Shaping a nanobody against a DUF3224 protein

The target is a DUF3224 domain-containing protein from Micromonosporaceae, possibly just one domain of the full protein. The site is a surface of beta strands and their adjoining loops, with aromatic, sulfur-bearing and polar side chains.

Target sequence: MTERATGTFTTAFEPLTSDDETIGRMRVRKTISGDLTGSGVAEMMSVGTAVEGSAGYVAIDRITGTLGGRQGSFVLQHFGLMARGQGTLTVSVVPDSGTGELTGLTGFFDIVNENGVHTYTFDYELS

Starting nanobody: QVQLVESGGGLVQPGRSLRLSCAASGYTGSPVYEAWYRQAPGKQRELVASIFLRDNIEYADSVKGRFTISRDNGKNTVYLQMNSLKPEDTAVYYCNVDSPDYWGQGTQVTVSS

A model of the two together, with the target as the first chain:
């Protein structure tokens, strides 16, 4: 049965030193509110290009908290692209990454960023 | 190498506005992460505002509704518009772009009656 969680989150970016100056590295910390309540810590790699508004990033994002009354942790994988100002983003639960009451979790995040507010819609299933 | 030059600071009375600018150069591609930090005497440097990939914007709680981060895509310049300034906003303001290792000299903002 597919369930839906909604809410908001805040992010704190921490740029990290990278051996390859053309590849950005960041740690990202999240505080998550709403139907999913908890925290996240992500490791990110990114590249900006010579074309304005064209860039990409990937991230592995460990979430710990409560989802719909169920406690546990899980991992999200981010795959984000921007092509001349137009962005696409896929955020998926890494298979079998759920722990505790979130064992068997699968799903996808949809994220909307407007005026410094980050909202999510998490469509998920528990097997 | 990446070079960062902050400008626009000054001495102002409470309630007034300032606009800070950061000119960045030396990149091999467009910046992905742009931010303003500040450091008051005796305190650690703290994040004020950031942009990630042009649409992920964050503000410190103490400046929400008063400060606005923006950028000029054509000039590789990031701005901080500071409205309704308060004495507690007094600090040296630094910009940061993509790297933790480089900080310019900063620009002093002093808010005093």
């Amino acid at each position: 049965m597919t369930e839906r969680a909604t809410g908001t989150f805040t992010t704190a970016f921490e740029p990290l030193t990278s051996d390859d100056e053309t590849i950005g590295r960041m740690r990202v910390r999240k505080t998550i509110s709403g139907d999913l309540t908890g925290s996240g810590v992500a490791e990110m790699m990114s590249v900006g290009t010579a074309v304005e508004g064209s860039a990409g990033y990937v991230a592995i994002d460990r979430i710990t908290g409560t989802l719909g009354g169920r406690q546990g942790s899980f991992v999200l994988q981010h795959f984000g692209l921007m092509a001349r100002g137009q962005g696409t983003l896929t955020v998926s639960v890494v298979p079998d990454s759920g722990t505790g009451e979130l064992t068997g979790l699968t799903g996808f995040f949809d994220i909307v960023n407007e005026n410094g507010v980050h909202t999510y819609t998490f469509d998920y299933e528990l097997s | 190498q990446v070079q960062l030059v902050e400008s626009g600071g000054g001495l102002v009375q409470p309630g007034r506005s300032l606009r800070l600018s950061c000119a960045a150069s030396g990149y091999t591609g467009s910046p992905v992460y742009e931010a303003w930090y500040r450091q008051a005497p005796g305190k650690q440097r703290e994040l004020v505002a950031s942009i990630f990939l042009r649409d992920n914007i964050e503000y410190a709680d103490s400046v929400k509704g008063r400060f606005t981060i923006s950028r000029d895509n054509g000039k590789n310049t990031v701005y901080l518009q500071m409205n309704s300034l308060k004495p507690e906003d007094t600090a040296v303001y630094y910009c940061n772009v993509d790297s933790p290792d480089y900080w310019g000299q900063g620009t002093q903002v002093t808010v005093s009656s």

Residues are numbered sequentially along each chain, not by an antibody scheme. Every structure and every change in binding described here is computed, and none is measured. Each candidate makes substitutions in the binder and is compared with the working design, the best so far.

1. What does p.Asn56Ser/p.Ser99Asp, in CDR2 and CDR3, do to the starting design? It underperforms in silico, and the start remains the working design. The binder's Asn56 lies against target Phe13 and hydrogen-bonds to target His118, while the shorter serine keeps neither interaction. Binder Ser99 only grazes target Pro15, and aspartate finds no lasting partner. Lost reach at position 56 is a plausible cause, though the substitutions are not separated.

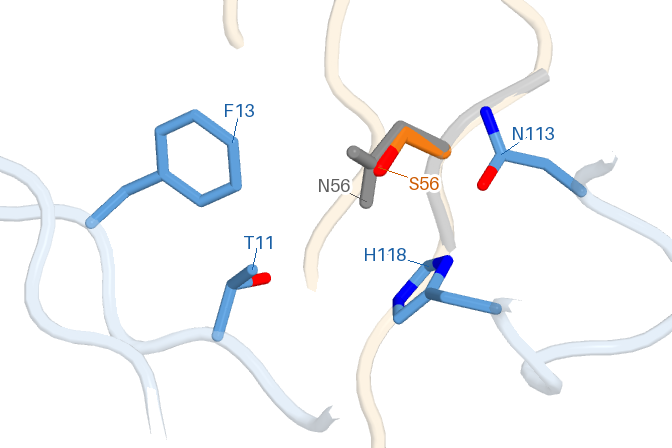
Close-up of p.Asn56Ser with target Thr11, Phe13, Asn113 and His118, showing the old side chain in gray, the new one in orange and target residues in blue. Each close-up shows one of several predicted models, with close polar atoms joined by dashes; only those that persist from model to model count as bonds in the text.

2. How does the CDR1 pair p.Ser30Asn/p.Tyr33Val fare? The predicted effect is positive, and this becomes the working design. Binder Asn30 keeps serine's backbone bond with target Thr49, adds hydrogen bonds to the backbone of Thr49 and Ala50, and meets Glu52. Binder Val33 retains target Phe13 and Met26 but gives up Pro15. The binder's framework Tyr37 now covers that proline and bonds to the Phe13 backbone, while binder Val32 reaches target Ser46. Some CDR2 contacts lapse, but the smaller valine may let the framework settle closer.

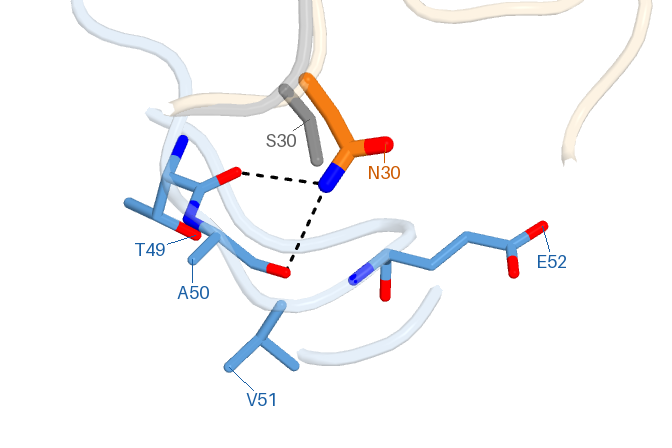
Close-up of p.Ser30Asn with target Thr49, Ala50, Val51 and Glu52.

3. What comes of p.Val32Pro/p.Pro100Leu, in CDR1 and CDR3? The candidate underperforms by a wide margin in silico. Binder Pro32 extends valine's contact with target Ser46 to Val47 and Gly48, and binder position 100 moves from target Ser18 to Glu21. The binder's Asn30 loses its bond to the backbone of target Ala50. Moving a proline's constraint from one loop to another could distort either, but the contacts hardly explain so large a drop.

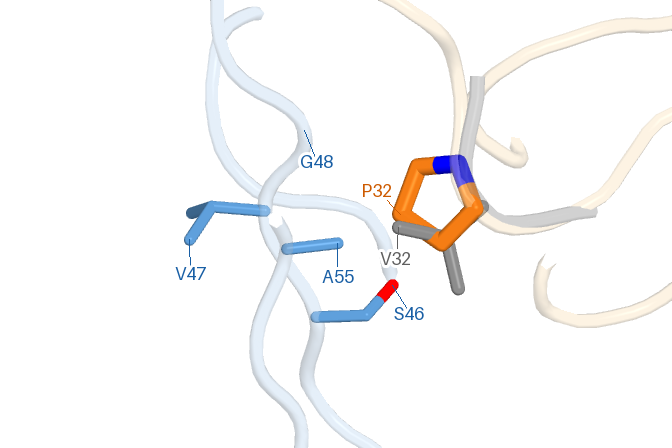
Close-up of p.Val32Pro with target Ser46, Val47, Gly48 and Ala55.

4. Does p.Gly29Val in CDR1 make a difference? The predicted effect is neutral, so the working design stands. Glycine skims the target's Gly48 to Ala50 stretch, whereas valine rests against Gly48 and Thr49. Contacts shift elsewhere too, with binder Tyr37 leaving target Pro15, for example. There appears to be room for a side chain here, but no net reward.

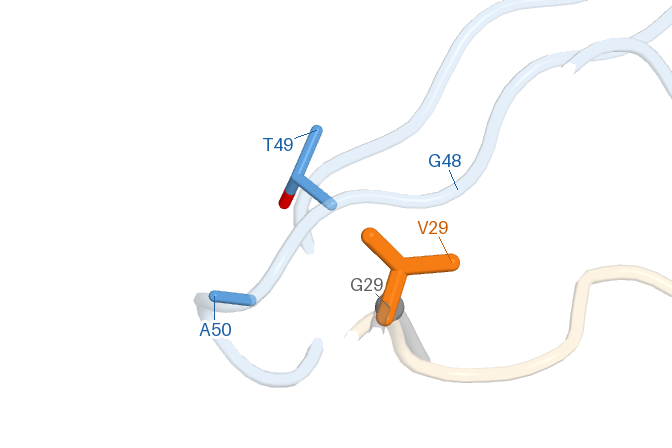
Close-up of p.Gly29Val with target Gly48, Thr49 and Ala50.

5. And p.Asn30Asp/p.Ile57Phe, in CDR1 and CDR2? It performs about the same in silico and is not kept. Binder Asp30 trades the bonds with target Thr49 and Ala50 for one to the Gly53 backbone, and sits near the like charge of target Glu52. Binder Phe57, like isoleucine, only brushes target Gly116 and His118. The new bond may offset the losses, suggesting that this target loop accepts different polar arrangements.

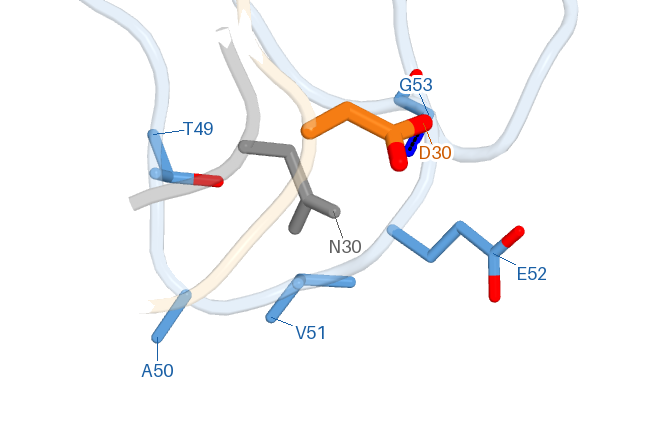
Close-up of p.Asn30Asp with target Thr49, Ala50, Val51, Glu52 and Gly53.

6. What happens with p.Thr28Val/p.Ser50Trp, again in CDR1 and CDR2? The predicted effect is strongly negative. Binder position 28 stays at the fringe of target Ala50. Binder Ser50 scarcely reaches target Phe13, whereas tryptophan presses against both Phe13 and Thr11. Binder Glu58 gains bonds to that threonine, but binder Asn56 loses its bond to target His118. The large ring may crowd its neighbours, although neither substitution is tested alone.

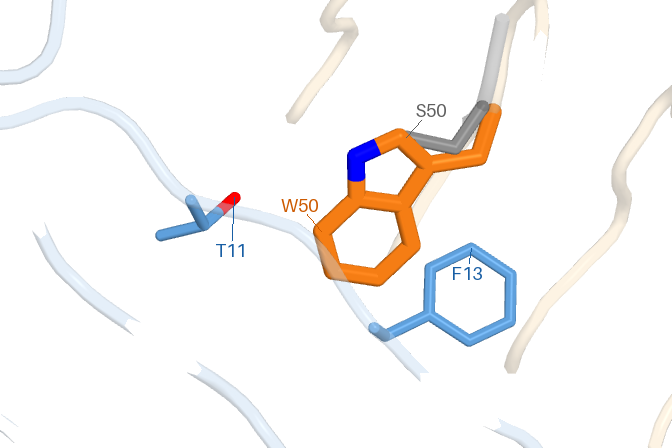
Close-up of p.Ser50Trp with target Thr11 and Phe13.

7. Where does p.Val33Tyr/p.Phe52Met, in CDR1 and CDR2, lead? This pair underperforms in silico. Binder Tyr33 regains target Pro15, while binder Met52 keeps target Phe13 and Met44 but exchanges Tyr57 for Met26. In the binder's framework, Tyr37 lets go of target Phe13 and Pro15, and Leu47 leaves target Ala12. This fits the idea that bulk at position 33 holds the framework away, though losing the aromatic ring at 52 may also matter.

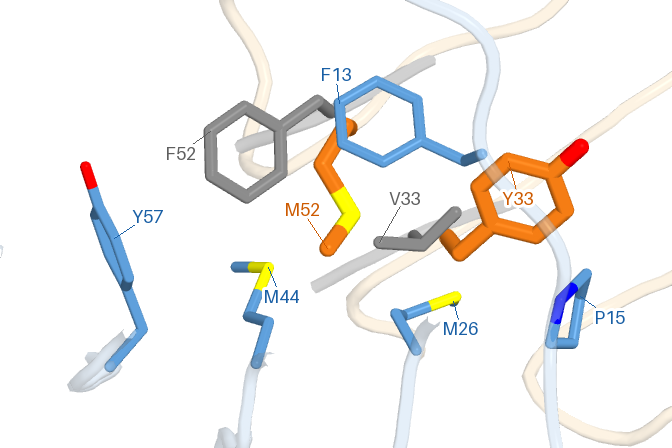
Close-up of p.Phe52Met and p.Val33Tyr with target Phe13, Pro15, Met26, Met44 and Tyr57.

8. What is the effect of p.Leu53Asn in CDR2? On its own, it has a negative predicted effect. The binder's leucine lies against target Tyr57, whereas asparagine makes only glancing contact with Tyr57 and Met82. Binder Asn30 also loses its bond to the backbone of target Ala50. An aromatic ring and a methionine offer an amide little, so this patch probably prefers a nonpolar partner.

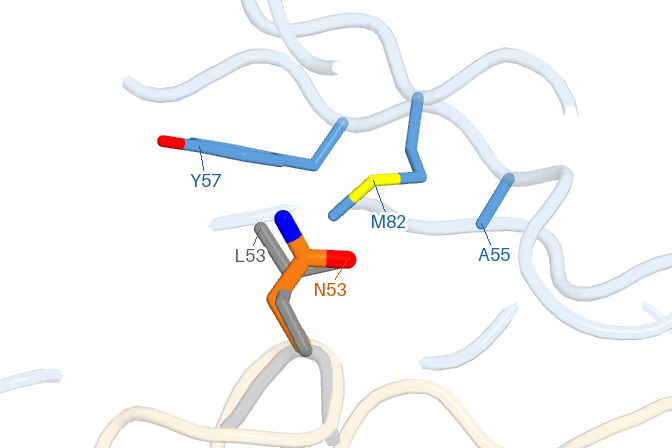
Close-up of p.Leu53Asn with target Ala55, Tyr57 and Met82.

9. How about p.Val33Ile/p.Glu58Lys, in CDR1 and CDR2? It underperforms heavily in silico, and the complex cannot be modelled with confidence. In the working design, binder Val33 touches target Phe13 and Met26, while binder Glu58 lies along target Thr10 and Thr11 and bonds to His118. Reversing that charge is the more drastic change, but without a reliable structure the cause remains uncertain.

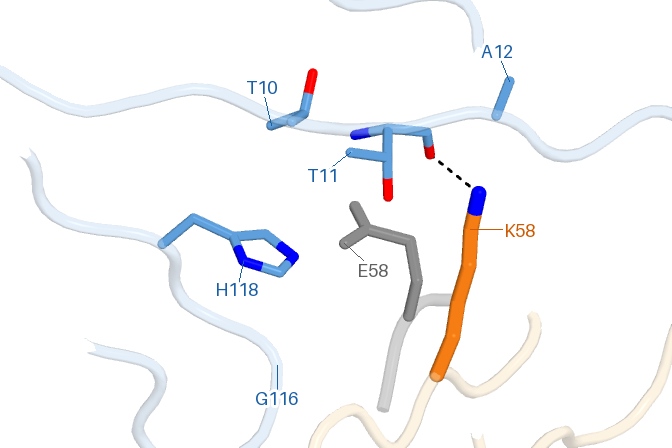
Close-up of p.Glu58Lys with target Thr10, Thr11, Ala12, Gly116 and His118.

10. What does p.Asn56Ser/p.Asn96Gln, in CDR2 and CDR3, bring? The predicted effect is negative. Binder Ser56 still touches target Asn113 but lacks asparagine's hydrogen bonds to Asn113 and His118. Binder Gln96 loosens the contact that asparagine makes with target Pro15, and binder Tyr37 and Trp103 lose that proline too. New CDR3 contacts with target Met26 and Gly48 apparently do not compensate, and either substitution could be responsible.

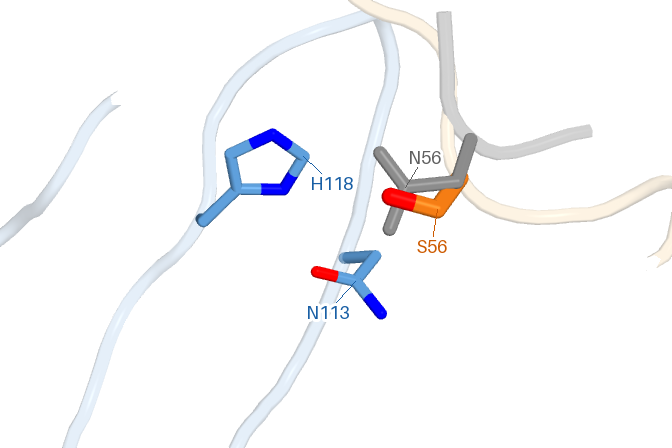
Close-up of p.Asn56Ser with target Asn113 and His118.

11. What changes with p.Asn30Thr in CDR1? In silico, it is level with the working design, which stays. Threonine preserves the bonds with target Thr49, bonds to the backbone of Val51 instead of Ala50, and touches Gly48 rather than Glu52. Together with the aspartate result, this suggests that several small polar side chains can serve by engaging this loop's backbone.

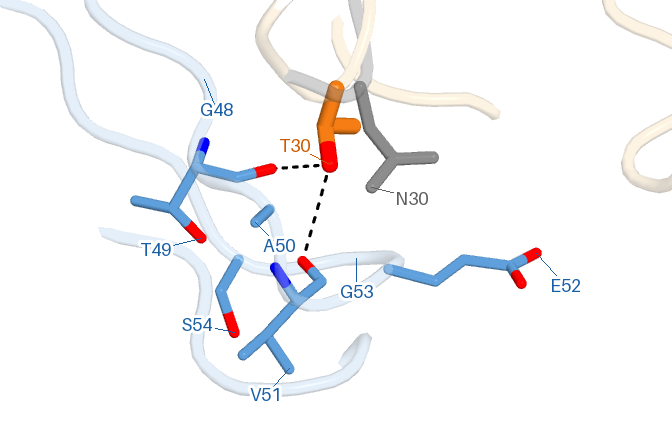
Close-up of p.Asn30Thr with the target stretch from Gly48 to Ser54.

12. How does p.Ile57Tyr/p.Asp98Pro, in CDR2 and CDR3, compare? It underperforms in silico. Binder position 57, previously a marginal contact, bonds through its backbone to target His118. Binder Asp98 only skirts target Gly24, whereas proline nestles against Pro15 and Met26. However, the binder's framework Tyr37 and Leu47 lose their hold on target Ala12, Phe13 and Pro15. As in candidate 7, new loop contacts seem to come at the framework's expense.

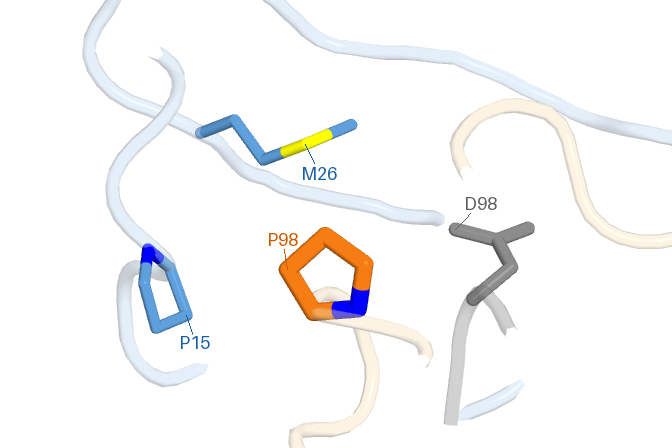
Close-up of p.Asp98Pro with target Pro15 and Met26, the old binder laid onto the new pose.

13. What follows from p.Pro100Ala in CDR3? It outperforms the working design in silico and takes its place. The binder's proline touches target Ser18, whereas alanine sits against Pro15 and Leu16 and forms a backbone-to-backbone bond with Leu16. Binder Asp98 gains a similar bond with target Arg25. Proline has no backbone NH and restricts the chain, so replacing it probably frees CDR3 to pair with the target's main chain.

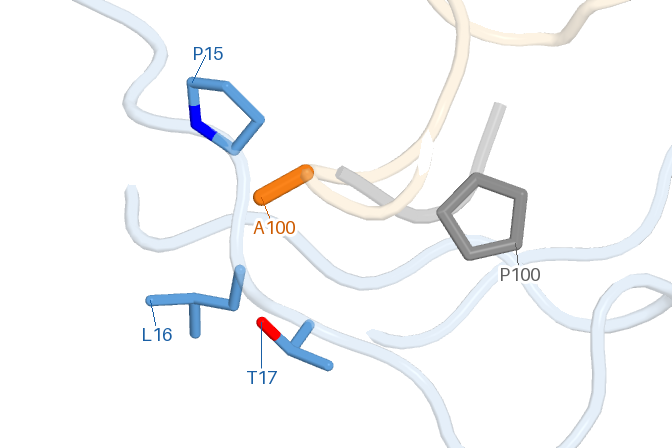
Close-up of p.Pro100Ala with target Pro15, Leu16 and Thr17, the old binder laid onto the new pose.

14. What does p.Asp98Glu do in the same loop? The predicted effect is negative. The backbone bond with target Arg25 disappears, and glutamate only hovers near Leu16, Gly24, Arg25, Met26 and Ser46. Binder Asp101 loses its bond to the backbone of target Ser18, although binder Tyr102 gains one to target Glu21. Since the charge is unchanged, the extra length likely unsettles the loop's fit.

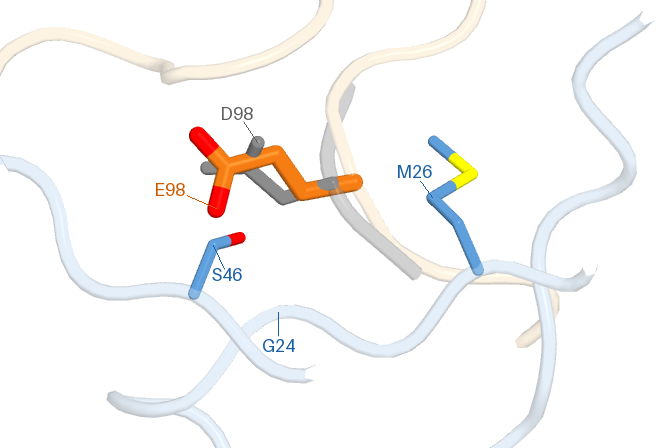
Close-up of p.Asp98Glu with target Gly24, Met26 and Ser46.

15. What about p.Asn56Arg/p.Asp101Glu, in CDR2 and CDR3? Predicted binding is essentially unchanged, and the pair is not carried forward. Binder Arg56 bonds to target Asn113 instead of His118 and lies against both, as well as Phe9. Binder Glu101 reproduces aspartate's contact with target Thr17 and its bond to the Ser18 backbone. Unlike serine, arginine at 56 retains a hydrogen bond, which may be why it is tolerated.

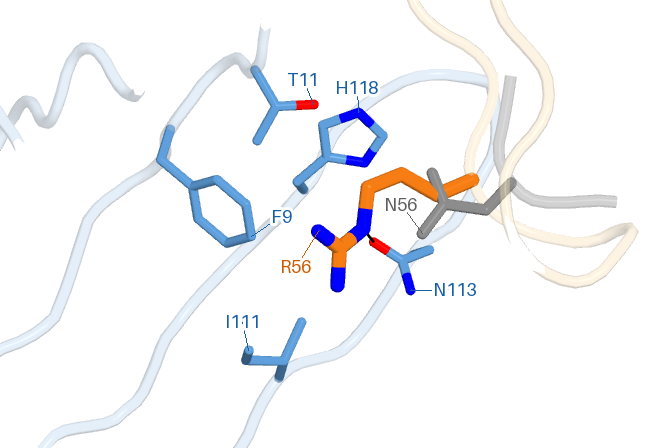
Close-up of p.Asn56Arg with target Phe9, Thr11, Ile111, Asn113 and His118.

16. How does the design respond to p.Gly29His/p.Glu58His, in CDR1 and CDR2? The result underperforms in silico. Binder His29 reaches target Gly48 and Thr49, much as the neutral valine does. Binder His58 bonds to the backbone of target Thr11 but gives up glutamate's packing against Thr10 and Thr11 and its bond to His118. That makes position 58 the likelier cause, though the pairing leaves room for doubt.

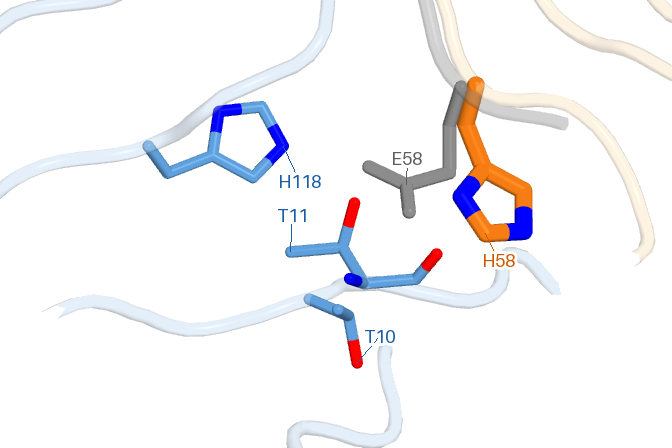
Close-up of p.Glu58His with target Thr10, Thr11 and His118.

17. What results from p.Arg54Leu/p.Asp101Asn, in CDR2 and CDR3? The predicted effect is positive, making this the working design. Binder Arg54 makes only faint contacts, whereas leucine settles against target Gly53, and neighbouring binder Leu53 gains target Met82. Binder Asn101 keeps the bond to the backbone of target Ser18 and shifts its packing from Thr17 to Ser18. Binder Tyr102 now bonds to target Glu21. Closer nonpolar packing and less negative charge near that glutamate could both contribute.

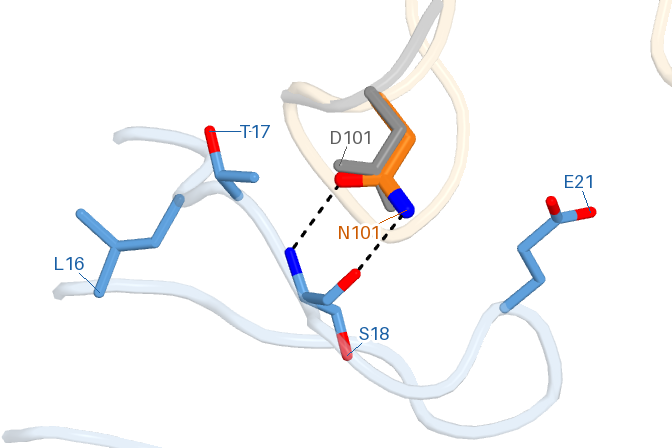
Close-up of p.Asp101Asn with target Leu16, Thr17, Ser18 and Glu21.

18. What is the outcome of p.Ala100Ser/p.Asn101Ala, both in CDR3? The candidate underperforms in silico. Binder Ser100 keeps alanine's contacts and adds hydrogen bonds to target Leu16 and Thr17. Binder Ala101, with no polar side chain, loses target Ser18 and finds no steady replacement. That loss may outweigh the new bonds, or burying serine's hydroxyl may carry its own cost.

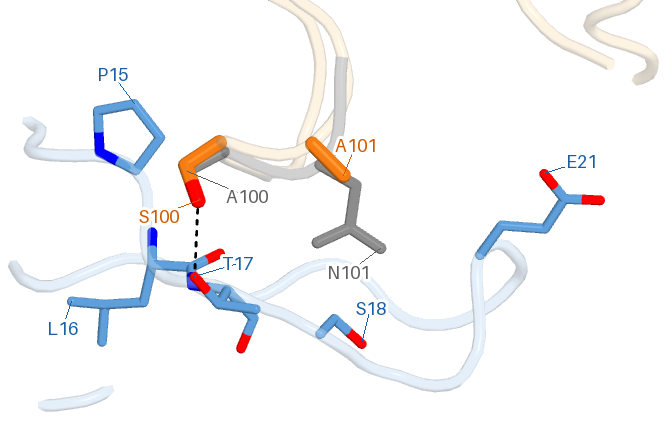
Close-up of p.Ala100Ser and p.Asn101Ala with target Pro15, Leu16, Thr17, Ser18 and Glu21.

19. How does p.Phe52Gly/p.Glu58Arg, within CDR2, perform? Its predicted effect is sharply negative. Binder Phe52 spans target Phe13, Met44 and Tyr57, while glycine only just reaches Phe13. Binder Arg58 touches and bonds to target Thr11 but loses Thr10 and His118. Binder Leu53 also leaves target Met82, and the salt bridge from binder Arg71 to target Glu52 breaks. Emptying a hydrophobic patch and reversing a charge could each be costly.

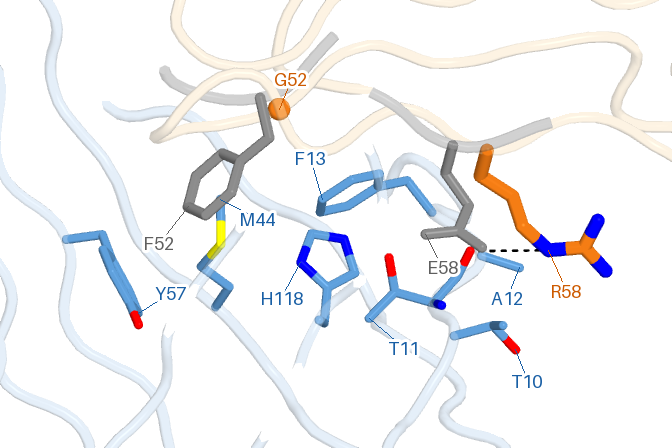
Close-up of p.Glu58Arg and p.Phe52Gly with target Thr10, Thr11, Ala12, Phe13, Met44, Tyr57 and His118.

The best design is candidate 17, carrying p.Ser30Asn/p.Tyr33Val/p.Arg54Leu/p.Pro100Ala/p.Asp101Asn. It far outperforms the start in silico, and its interface is predicted with confidence.

Final sequence: QVQLVESGGGLVQPGRSLRLSCAASGYTGNPVVEAWYRQAPGKQRELVASIFLLDNIEYADSVKGRFTISRDNGKNTVYLQMNSLKPEDTAVYYCNVDSANYWGQGTQVTVSS

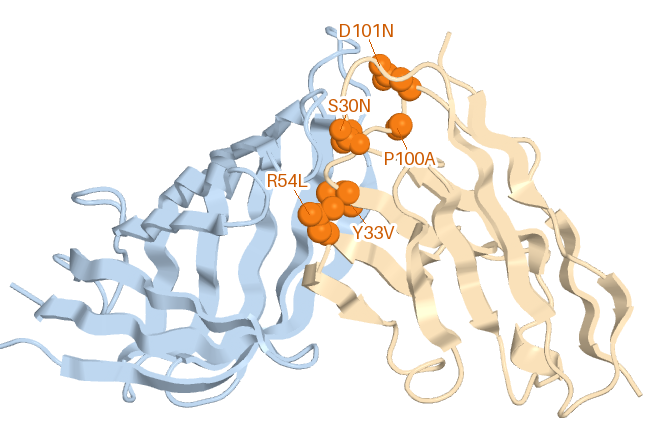
The whole final complex, with the target in pale blue, the binder in pale orange and side chains that differ from the start as orange spheres.

So what does this target want? The predictions favor nonpolar cover for its Phe13, Met26, Met44, Tyr57 and Met82, supplied by the binder's compact Val33, aromatic Phe52 and aliphatic Leu53, with Leu54 alongside. They also favor keeping the binder's framework Tyr37, Leu47 and Trp103 against the target strand from Ala12 to Pro15.

Around that centre, the models prefer a small polar residue at binder position 30, a side chain at 56 long enough to bond to target Asn113 or His118, and glutamate at 58. In CDR3, they favor Asp98 and Ala100 for backbone pairing with target Arg25 and Leu16, and a polar residue at 101 to hold target Ser18.

In the binder, the clearest things to avoid are asparagine at 53, glutamate at 98 and proline at 100, each isolated by a single substitution. Paired substitutions also caution against proline at 32 or 98, bulk at 33 or 50, loss of the ring at 52, serine at 56, and lysine, arginine or histidine at 58. Throughout, the predictions favor a new contact only when the surrounding fit largely survives it.